Side-chain changes in a minibinder against a NadR/Ttd14 AAA domain

The target is a NadR/Ttd14 AAA domain-containing protein from Gammaproteobacteria, and the sequence shown may be one domain of it.

Target sequence: MVKPVFLGVTGTHSTGKSTFCEALKVSLECKGICVATIPSFGKLAVQQGIPLLTQHTYDSTMWFIDRTLEAQRTAADSAEVILVDRPIIDAVAYWNAAVEHRGKPAPMHQVDAVKSLITSQLPGYTTIVATRLDSSIALGPGRDTNLPFRASVDSHLHQILSDFGIQHQMLVPDVRDALLDSLHTQILRKLEHL

The binder is a helical minibinder of 89 residues.

Starting design: SLPGESPPERVLREANQRNREEAARLMRQALDQKRRFGGGLEDQALALYFELEDDLPEAADRELLAAFFWALERGDLDEAQRVLDEFAQ

Folding the sequences together gives this model.
């Protein structure tokens, strides 16, 4: 059994991750590649009343992590390429931003637990694509009060990438199509050498 | 399929349609929750808006989405319903 290629798209909200994943999936499937996508779980979290954004808790974080890791395990049984919309580091970044917002430090055992999960799980990724907050992209009417939180998530996410030495490629609007083409080619070459 | 549409274009169009249908269902749930509870769910509504915005590539759809959640935030439930009805066509 050949291990699948794992590609993750990480980043703060409203930076185009889901549509990027879908475009890449379509491109690969048109070449006959078996692709699975793992969703961000944000819609399910809303439906289940999981505390989100400034209310993000340790339990919220573990809820996301558990769903993501189970979906990754299931997809690995049947797909050649797995596209992960929000690897587990995204939930940790939201947690870090929410902890900072509330001003109450998290218990050290919780911090240690999530660090251990990052260390054990992120090396399994072939490629990480990171979005970056672009303040020129409007969020829509009435969203001004969340702008500091969105920026805090972006900052914490990139701090995690740096602190854990996670190599990644940047997705910015100007290079989206070129990056799609580049990743498509890289994935095809990786699969050909398996 | 549409005239002149490639297979990748058809797959993307069909995925976008499914995303629109799911968005409409979730917007209706958010409106119902606002009618029943009034307030106290602002972070959940905002989180939903961000998730749905990510799923909708067409600017027209994102404009209706923004208008809906803005009406919901203001408590203008009649306007939120009108926008939802337009979105769900």
């Amino acid at each position: 059994m050949v291990k699948p290629v794992f590609l993750g798209v990480t980043g703060t909200h409203s930076t185009g991750k889901s549509t990027f994943c879908e475009a890449l999936k379509v491109s690969l499937e048109c070449k006959g590649i078996c692709v699975a996508t793992i969703p961000s779980f944000g819609k399910l979290a809303v439906q289940q009343g999981i505390p989100l954004l400034t209310q993000h808790t340790y339990d919220s974080t573990m809820w996301f992590i558990d769903r993501t890791l189970e979906a990754q395990r299931t997809a690995a049984d049947s797909a050649e390429v797995i596209l992960v919309d929000r690897p587990i580091i995204d939930a940790v970044a939201y947690w870090n931003a929410a902890v900072e917002h509330r001003g109450k430090p998290a218990p050290m055992h919780q911090v240690d637990a999530v660090k251990s999960l990052i260390t054990s799980q992120l090396p399994g990724y072939t490629t990480i694509v990171a979005t970056r907050l672009d303040s020129s992209i409007a969020l829509g009417p009435g969203r001004d009060t969340n702008l500091p939180f969105r920026a805090s998530v972006d900052s914490h996410l990139h701090q995690i990438l740096s602190d854990f030495g996670i190599q990644h490629q940047m997705l910015v609007p100007d290079v989206r199509d070129a990056l799609l083409d580049s990743l498509h080619t890289q994935i095809l070459r990786k699969l050909e050498h398996l | 399929s549409l005239p002149g549409e490639s297979p990748p274009e058809r797959v993307l169009r069909e995925a976008n349609q499914r995303n629109r249908e799911e968005a409409a269902r979730l917007m209706r749930q958010a409106l119902d929750q606002k009618r029943r509870f009034g307030g106290g769910l602002e972070d959940q509504a905002l989180a939903l808006y961000f998730e749905l915005e990510d799923d909708l590539p067409e600017a027209a759809d994102r404009e209706l989405l923004a208008a809906f959640f803005w009406a919901l935030e203001r408590g203008d439930l009649d306007e939120a319903q009108r926008v939802l009805d337009e979105f769900a066509q």

The site on the target includes the loop from His13 to Gly16, the helix from Lys17 to Cys30, the stretch from Ser40 to Gln55, and the region around Arg143. All structures and binding outcomes here are computed predictions, and none is measured in an experiment. Each step makes one change to the binder and compares it with the best design so far.

1. Problem: What follows from changing leucine 12 to arginine in the first helix? Solution: Predicted binding is reduced. Leucine rests against target Val26, whereas arginine finds no lasting partner. A charged side chain probably suits this nonpolar spot less well, and Leu12 stays.

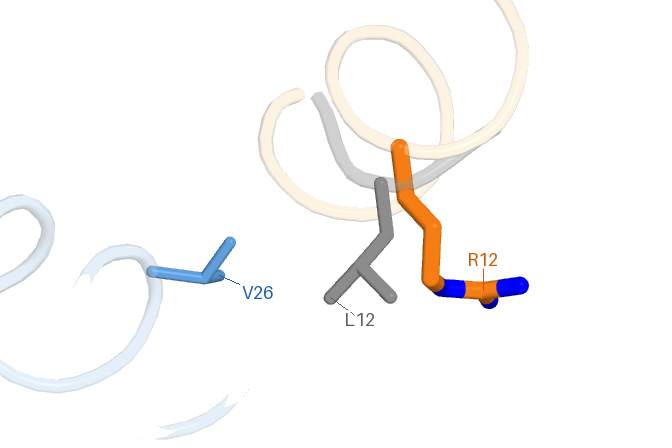
Leucine 12 to arginine near target Val26, with the old side chain gray, the new one orange and the target's residues blue. In every panel, a dashed line is a polar contact in that particular model; the description keeps to bonds found in a majority of the models.

2. Problem: How does aspartate 43 to asparagine, in the second helix, fare? Solution: It improves predicted binding and is carried forward. Aspartate hydrogen-bonds to target Thr54, while asparagine bonds to the backbone of target Leu52 and lies against Leu53. Binder Asp54 also gains a hydrogen bond to the target's Ser14 backbone. Unlike a carboxylate, the neutral amide can donate hydrogen bonds, which may suit the target's Leu52 loop.

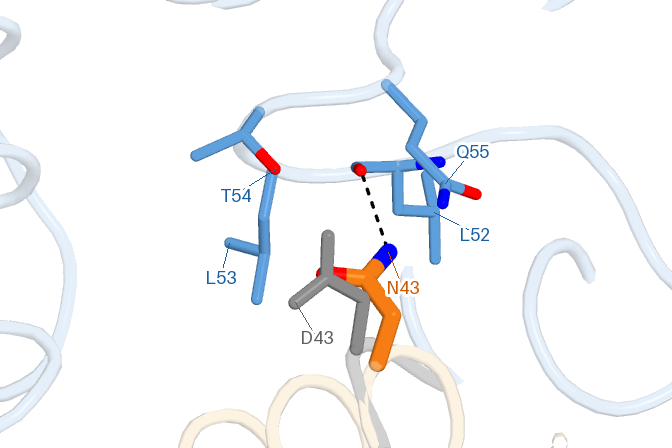
Aspartate 43 to asparagine, with target Leu52, Leu53, Thr54 and Gln55.

3. Problem: What does alanine 66 to aspartate do in the third helix? Solution: Predicted binding is greatly reduced. Alanine only grazes target Pro141, and with aspartate the binder cannot be placed reliably. A charge may be hard to accommodate here, but there are no dependable contacts to show why.

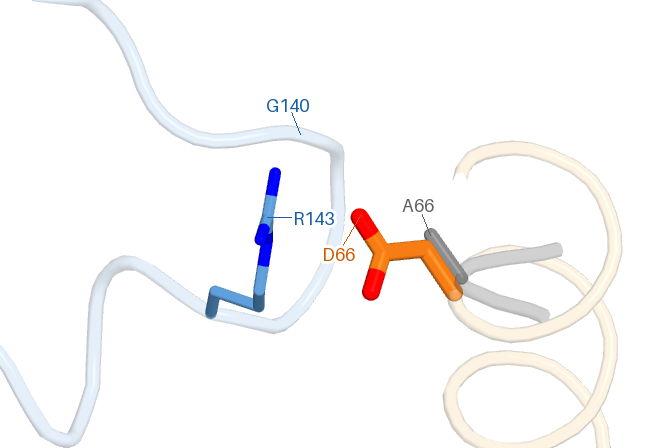
Alanine 66 to aspartate, with the variant laid onto the earlier pose near target Gly140 and Arg143.

4. Problem: What comes of glutamate 51 to tyrosine in the second helix? Solution: The change reduces predicted binding. Glutamate hydrogen-bonds to target Ser40 and sits against Gly42 and Lys43. Tyrosine keeps only the Gly42 contact, and a salt bridge gained between binder Glu22 and target Lys43 apparently does not compensate.

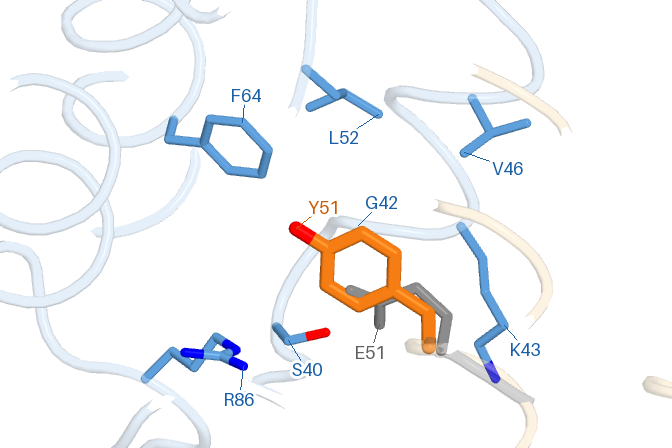
Glutamate 51 to tyrosine, with target Ser40, Gly42, Lys43 and their neighbors.

5. Problem: And glutamate 51 to methionine? Solution: Predicted binding is sharply reduced. Methionine still meets target Gly42 and Lys43 but loses the Ser40 hydrogen bond, and binder Pro57 leaves target Thr19. Filling the space seems insufficient without the polar tip.

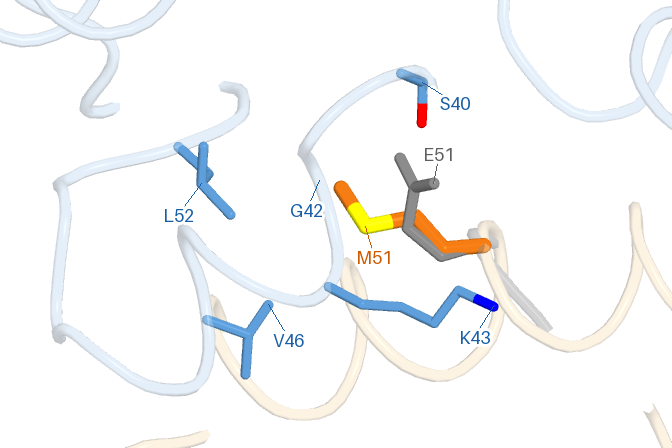
Glutamate 51 to methionine, with target Ser40, Gly42 and Lys43.

6. Problem: How does aspartate 55 to leucine, in the second helix, compare? Solution: It leaves predicted binding reduced. A salt bridge with target Lys43 becomes a simple touch. Binder Glu51 also loses contact with that lysine, and binder Asp54 loses its hydrogen bond to the target's Thr15 backbone. The positive lysine likely favors an acidic partner.

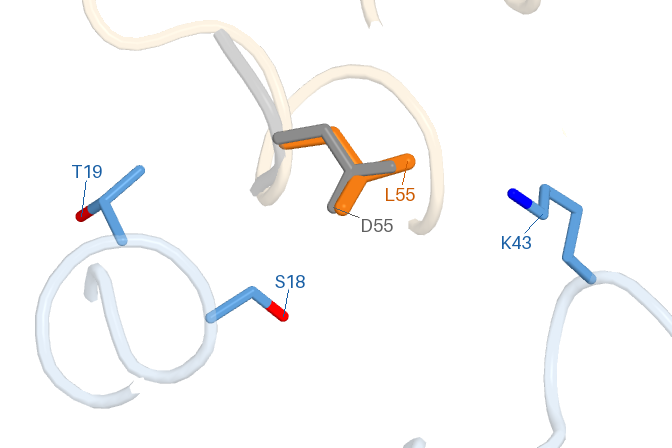
Aspartate 55 to leucine, with target Ser18, Thr19 and Lys43.

7. Problem: What is the effect of tyrosine 49 to glutamine in the same helix? Solution: Predicted binding is essentially unchanged, and Tyr49 stays. The ring only brushes target Arg143 and glutamine makes no persistent contact, so there seems little to lose.

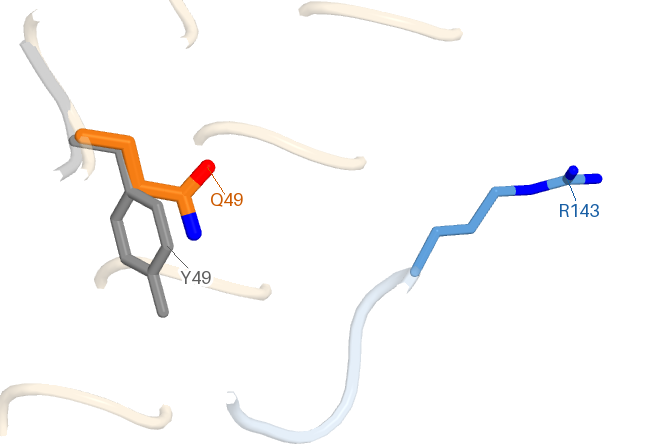
Tyrosine 49 to glutamine beside target Arg143.

8. Problem: What happens on changing glutamate 51 to serine? Solution: Predicted binding is reduced. Serine scarcely reaches target Gly42 and Lys43 and makes no bond to Ser40. Its hydroxyl can form hydrogen bonds, but the side chain is probably too short for this one.

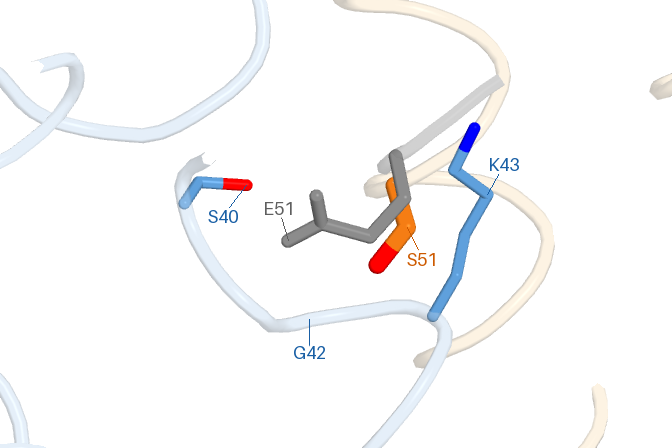
Glutamate 51 to serine, with target Ser40, Gly42 and Lys43.

9. Problem: How does glutamate 51 to aspartate turn out? Solution: This reduces predicted binding too. Aspartate touches target Gly42 but loses Ser40 and Lys43. Since it has the same charge and one carbon fewer, reach appears to matter.

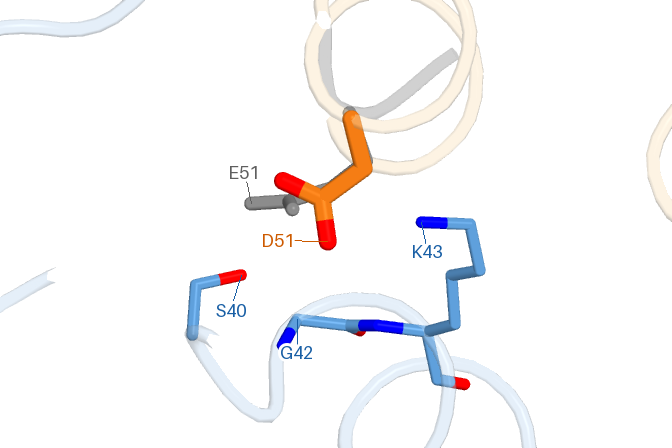
Glutamate 51 to aspartate, with target Ser40, Gly42 and Lys43.

10. Problem: What about glutamate 53 to aspartate, also in the second helix? Solution: Predicted binding is reduced. Glutamate hydrogen-bonds to target Ser14. Aspartate bonds to that residue's backbone, touches target His13 and forms salt bridges with Lys17 and Arg86. The binder sits differently, however, so these contacts belong to another arrangement and cannot be read as additions to the old one.

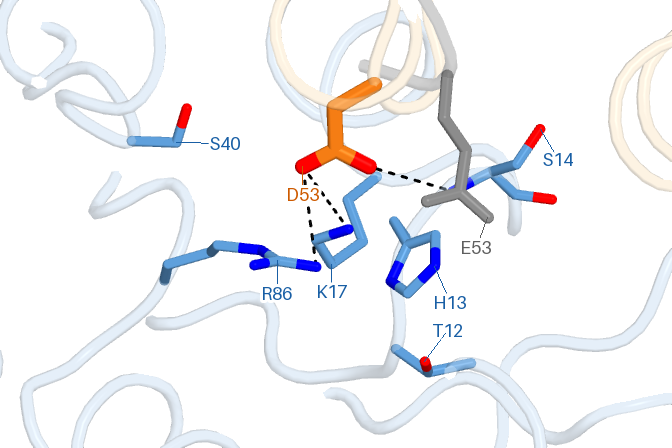
Glutamate 53 to aspartate, with the old binder laid onto the new pose near target His13, Ser14, Lys17 and Arg86.

11. Problem: Next along the helix, what does aspartate 54 to tyrosine do? Solution: It greatly reduces predicted binding. Aspartate hydrogen-bonds to the backbone of target Ser14 and Thr15 and forms a salt bridge with Lys17. Tyrosine instead hydrogen-bonds to target Lys17, Asp85 and the Ser18 backbone. Binder Glu51 gains a salt bridge with target Arg86 but leaves Lys43, while binder Ala15 and Pro57 lose target Glu22 and Thr19, respectively. A small anion probably fits among backbone amides and a lysine better than a bulky ring does.

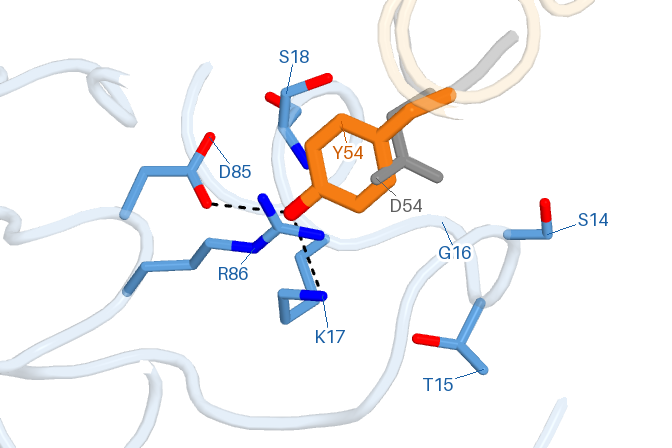
Aspartate 54 to tyrosine, with target Ser14 through Ser18, Asp85 and Arg86.

12. Problem: How does phenylalanine 50 to methionine, in the second helix, fare? Solution: Predicted binding is about the same, so Phe50 remains. Phenylalanine lies against target His13 and Asn146, and methionine against His13, Leu53 and Arg150. Elsewhere contacts come and go: for example, binder Glu53 gains a salt bridge with target Arg150, while binder Asp54 loses its bond to the target's Thr15 backbone. Either nonpolar side chain seems adequate.

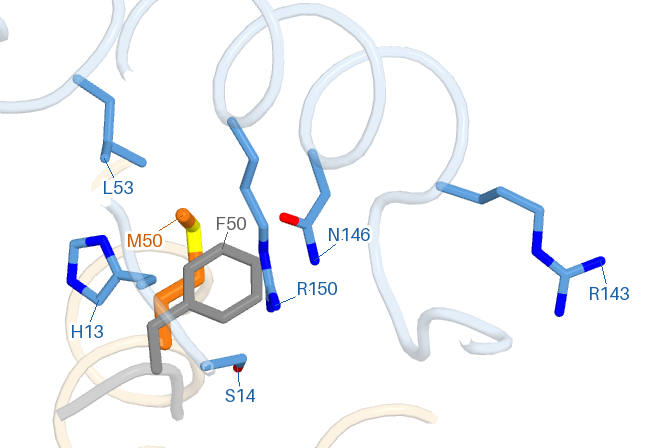
Phenylalanine 50 to methionine, with target His13, Leu53, Asn146 and Arg150.

13. Problem: What results from valine 11 to lysine in the first helix? Solution: Predicted binding is improved, and Lys11 is kept. Valine touches target Val26, while the longer lysine reaches Cys30 as well. Binder Asp54 gains contact with target Gly16 and hydrogen bonds to the backbone of Lys17 and Ser18, giving up its bond to Ser14. Binder Leu12 loses target Glu22 and Val26. The benefit may come from lysine's reach, the resettling of Asp54, or both.

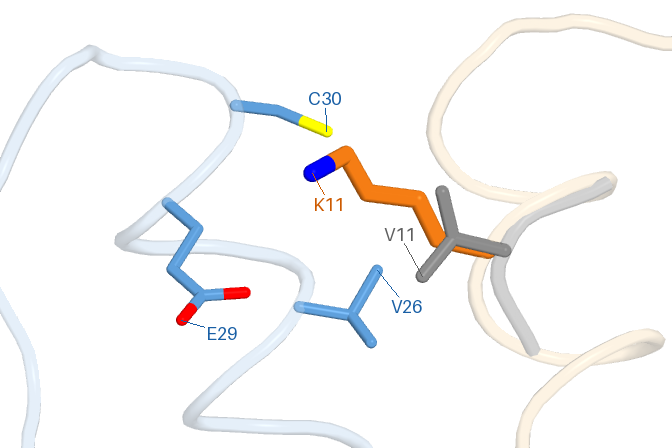
Valine 11 to lysine, with target Val26, Glu29 and Cys30.

14. Problem: With Lys11 in the binder, what does glutamate 51 to tyrosine do? Solution: Again, predicted binding is reduced. Tyrosine retains target Gly42 but loses Ser40 and Lys43, and binder Asp54 loses its new contacts with target Gly16, Lys17 and Ser18. The disturbance seems to spread beyond the changed residue.

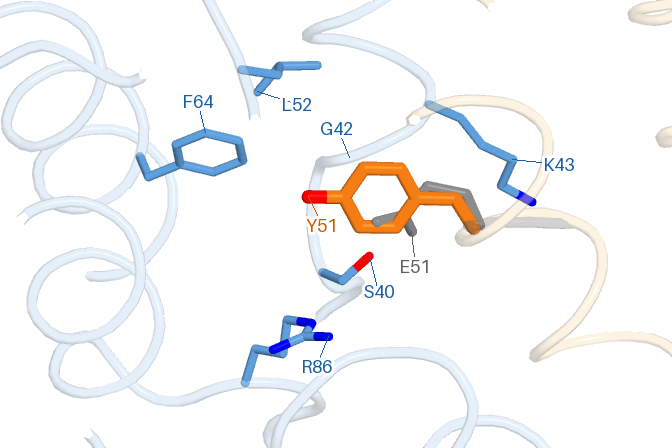
Glutamate 51 to tyrosine, with target Ser40, Gly42, Lys43 and nearby residues.

15. Problem: And glutamate 51 to serine in this same design? Solution: Predicted binding is greatly reduced. The binder adopts another pose, in which serine touches target Lys43 and hydrogen-bonds to it through its own backbone, without glutamate's contacts to Ser40 and Gly42. The loss is larger than in step 8, suggesting that a change's cost depends on the surrounding design.

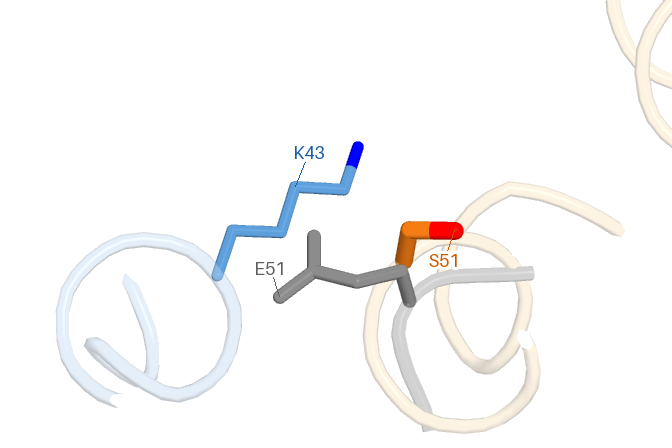
Glutamate 51 to serine, with the old binder laid onto the new pose near target Lys43.

16. Problem: What comes of glutamine 29 to tryptophan in the first helix? Solution: Predicted binding is greatly improved, and Trp29 is kept. Glutamine only skims target Gln47, whereas tryptophan lies against both Val46 and Gln47. Its broad ring probably covers nonpolar surface that glutamine leaves exposed.

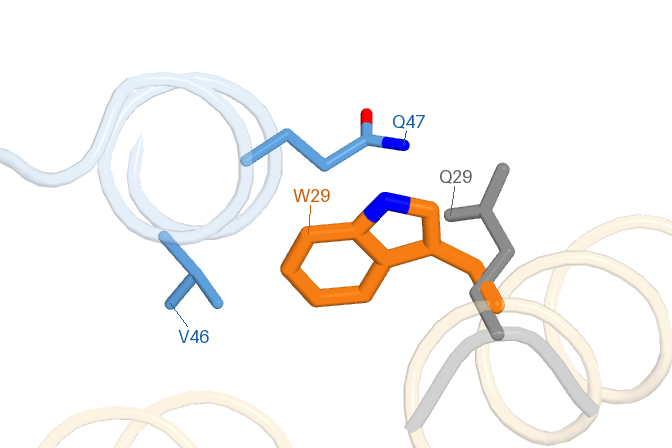
Glutamine 29 to tryptophan, with target Val46 and Gln47.

The best design overall combines aspartate 43 to asparagine, valine 11 to lysine and glutamine 29 to tryptophan. Its predicted binding is greatly improved over the start, and its interface is modelled with confidence.

Final design: SLPGESPPERKLREANQRNREEAARLMRWALDQKRRFGGGLENQALALYFELEDDLPEAADRELLAAFFWALERGDLDEAQRVLDEFAQ

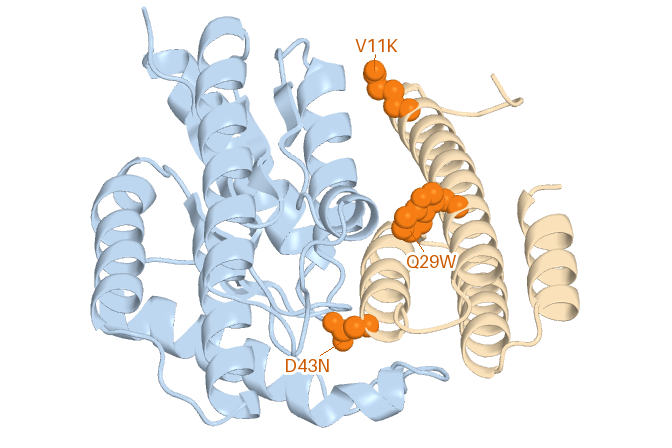
The whole final complex, with the target pale blue, the binder pale orange and the side chains that differ from the start as orange spheres.

What does this target want from a binder? The predictions favor an acidic second helix with side chains of particular lengths: Glu51 for target Ser40, Glu53 for target Ser14, Asp54 for the target backbone from Gly16 to Ser18, and Asp55 for target Lys43. Around these, they favor a neutral amide at binder position 43, a broad aromatic ring at 29, lysine's long chain at 11, and leucine over arginine at 12. Position 49 tolerates glutamine, and position 50 tolerates methionine.

In the binder, the predictions argue against aspartate at 66, shortening Glu53, a bulky ring at 54 and a nonpolar side chain at 55. Most consistently, they disfavor replacing Glu51, where every substitute tried loses the hydrogen bond to target Ser40.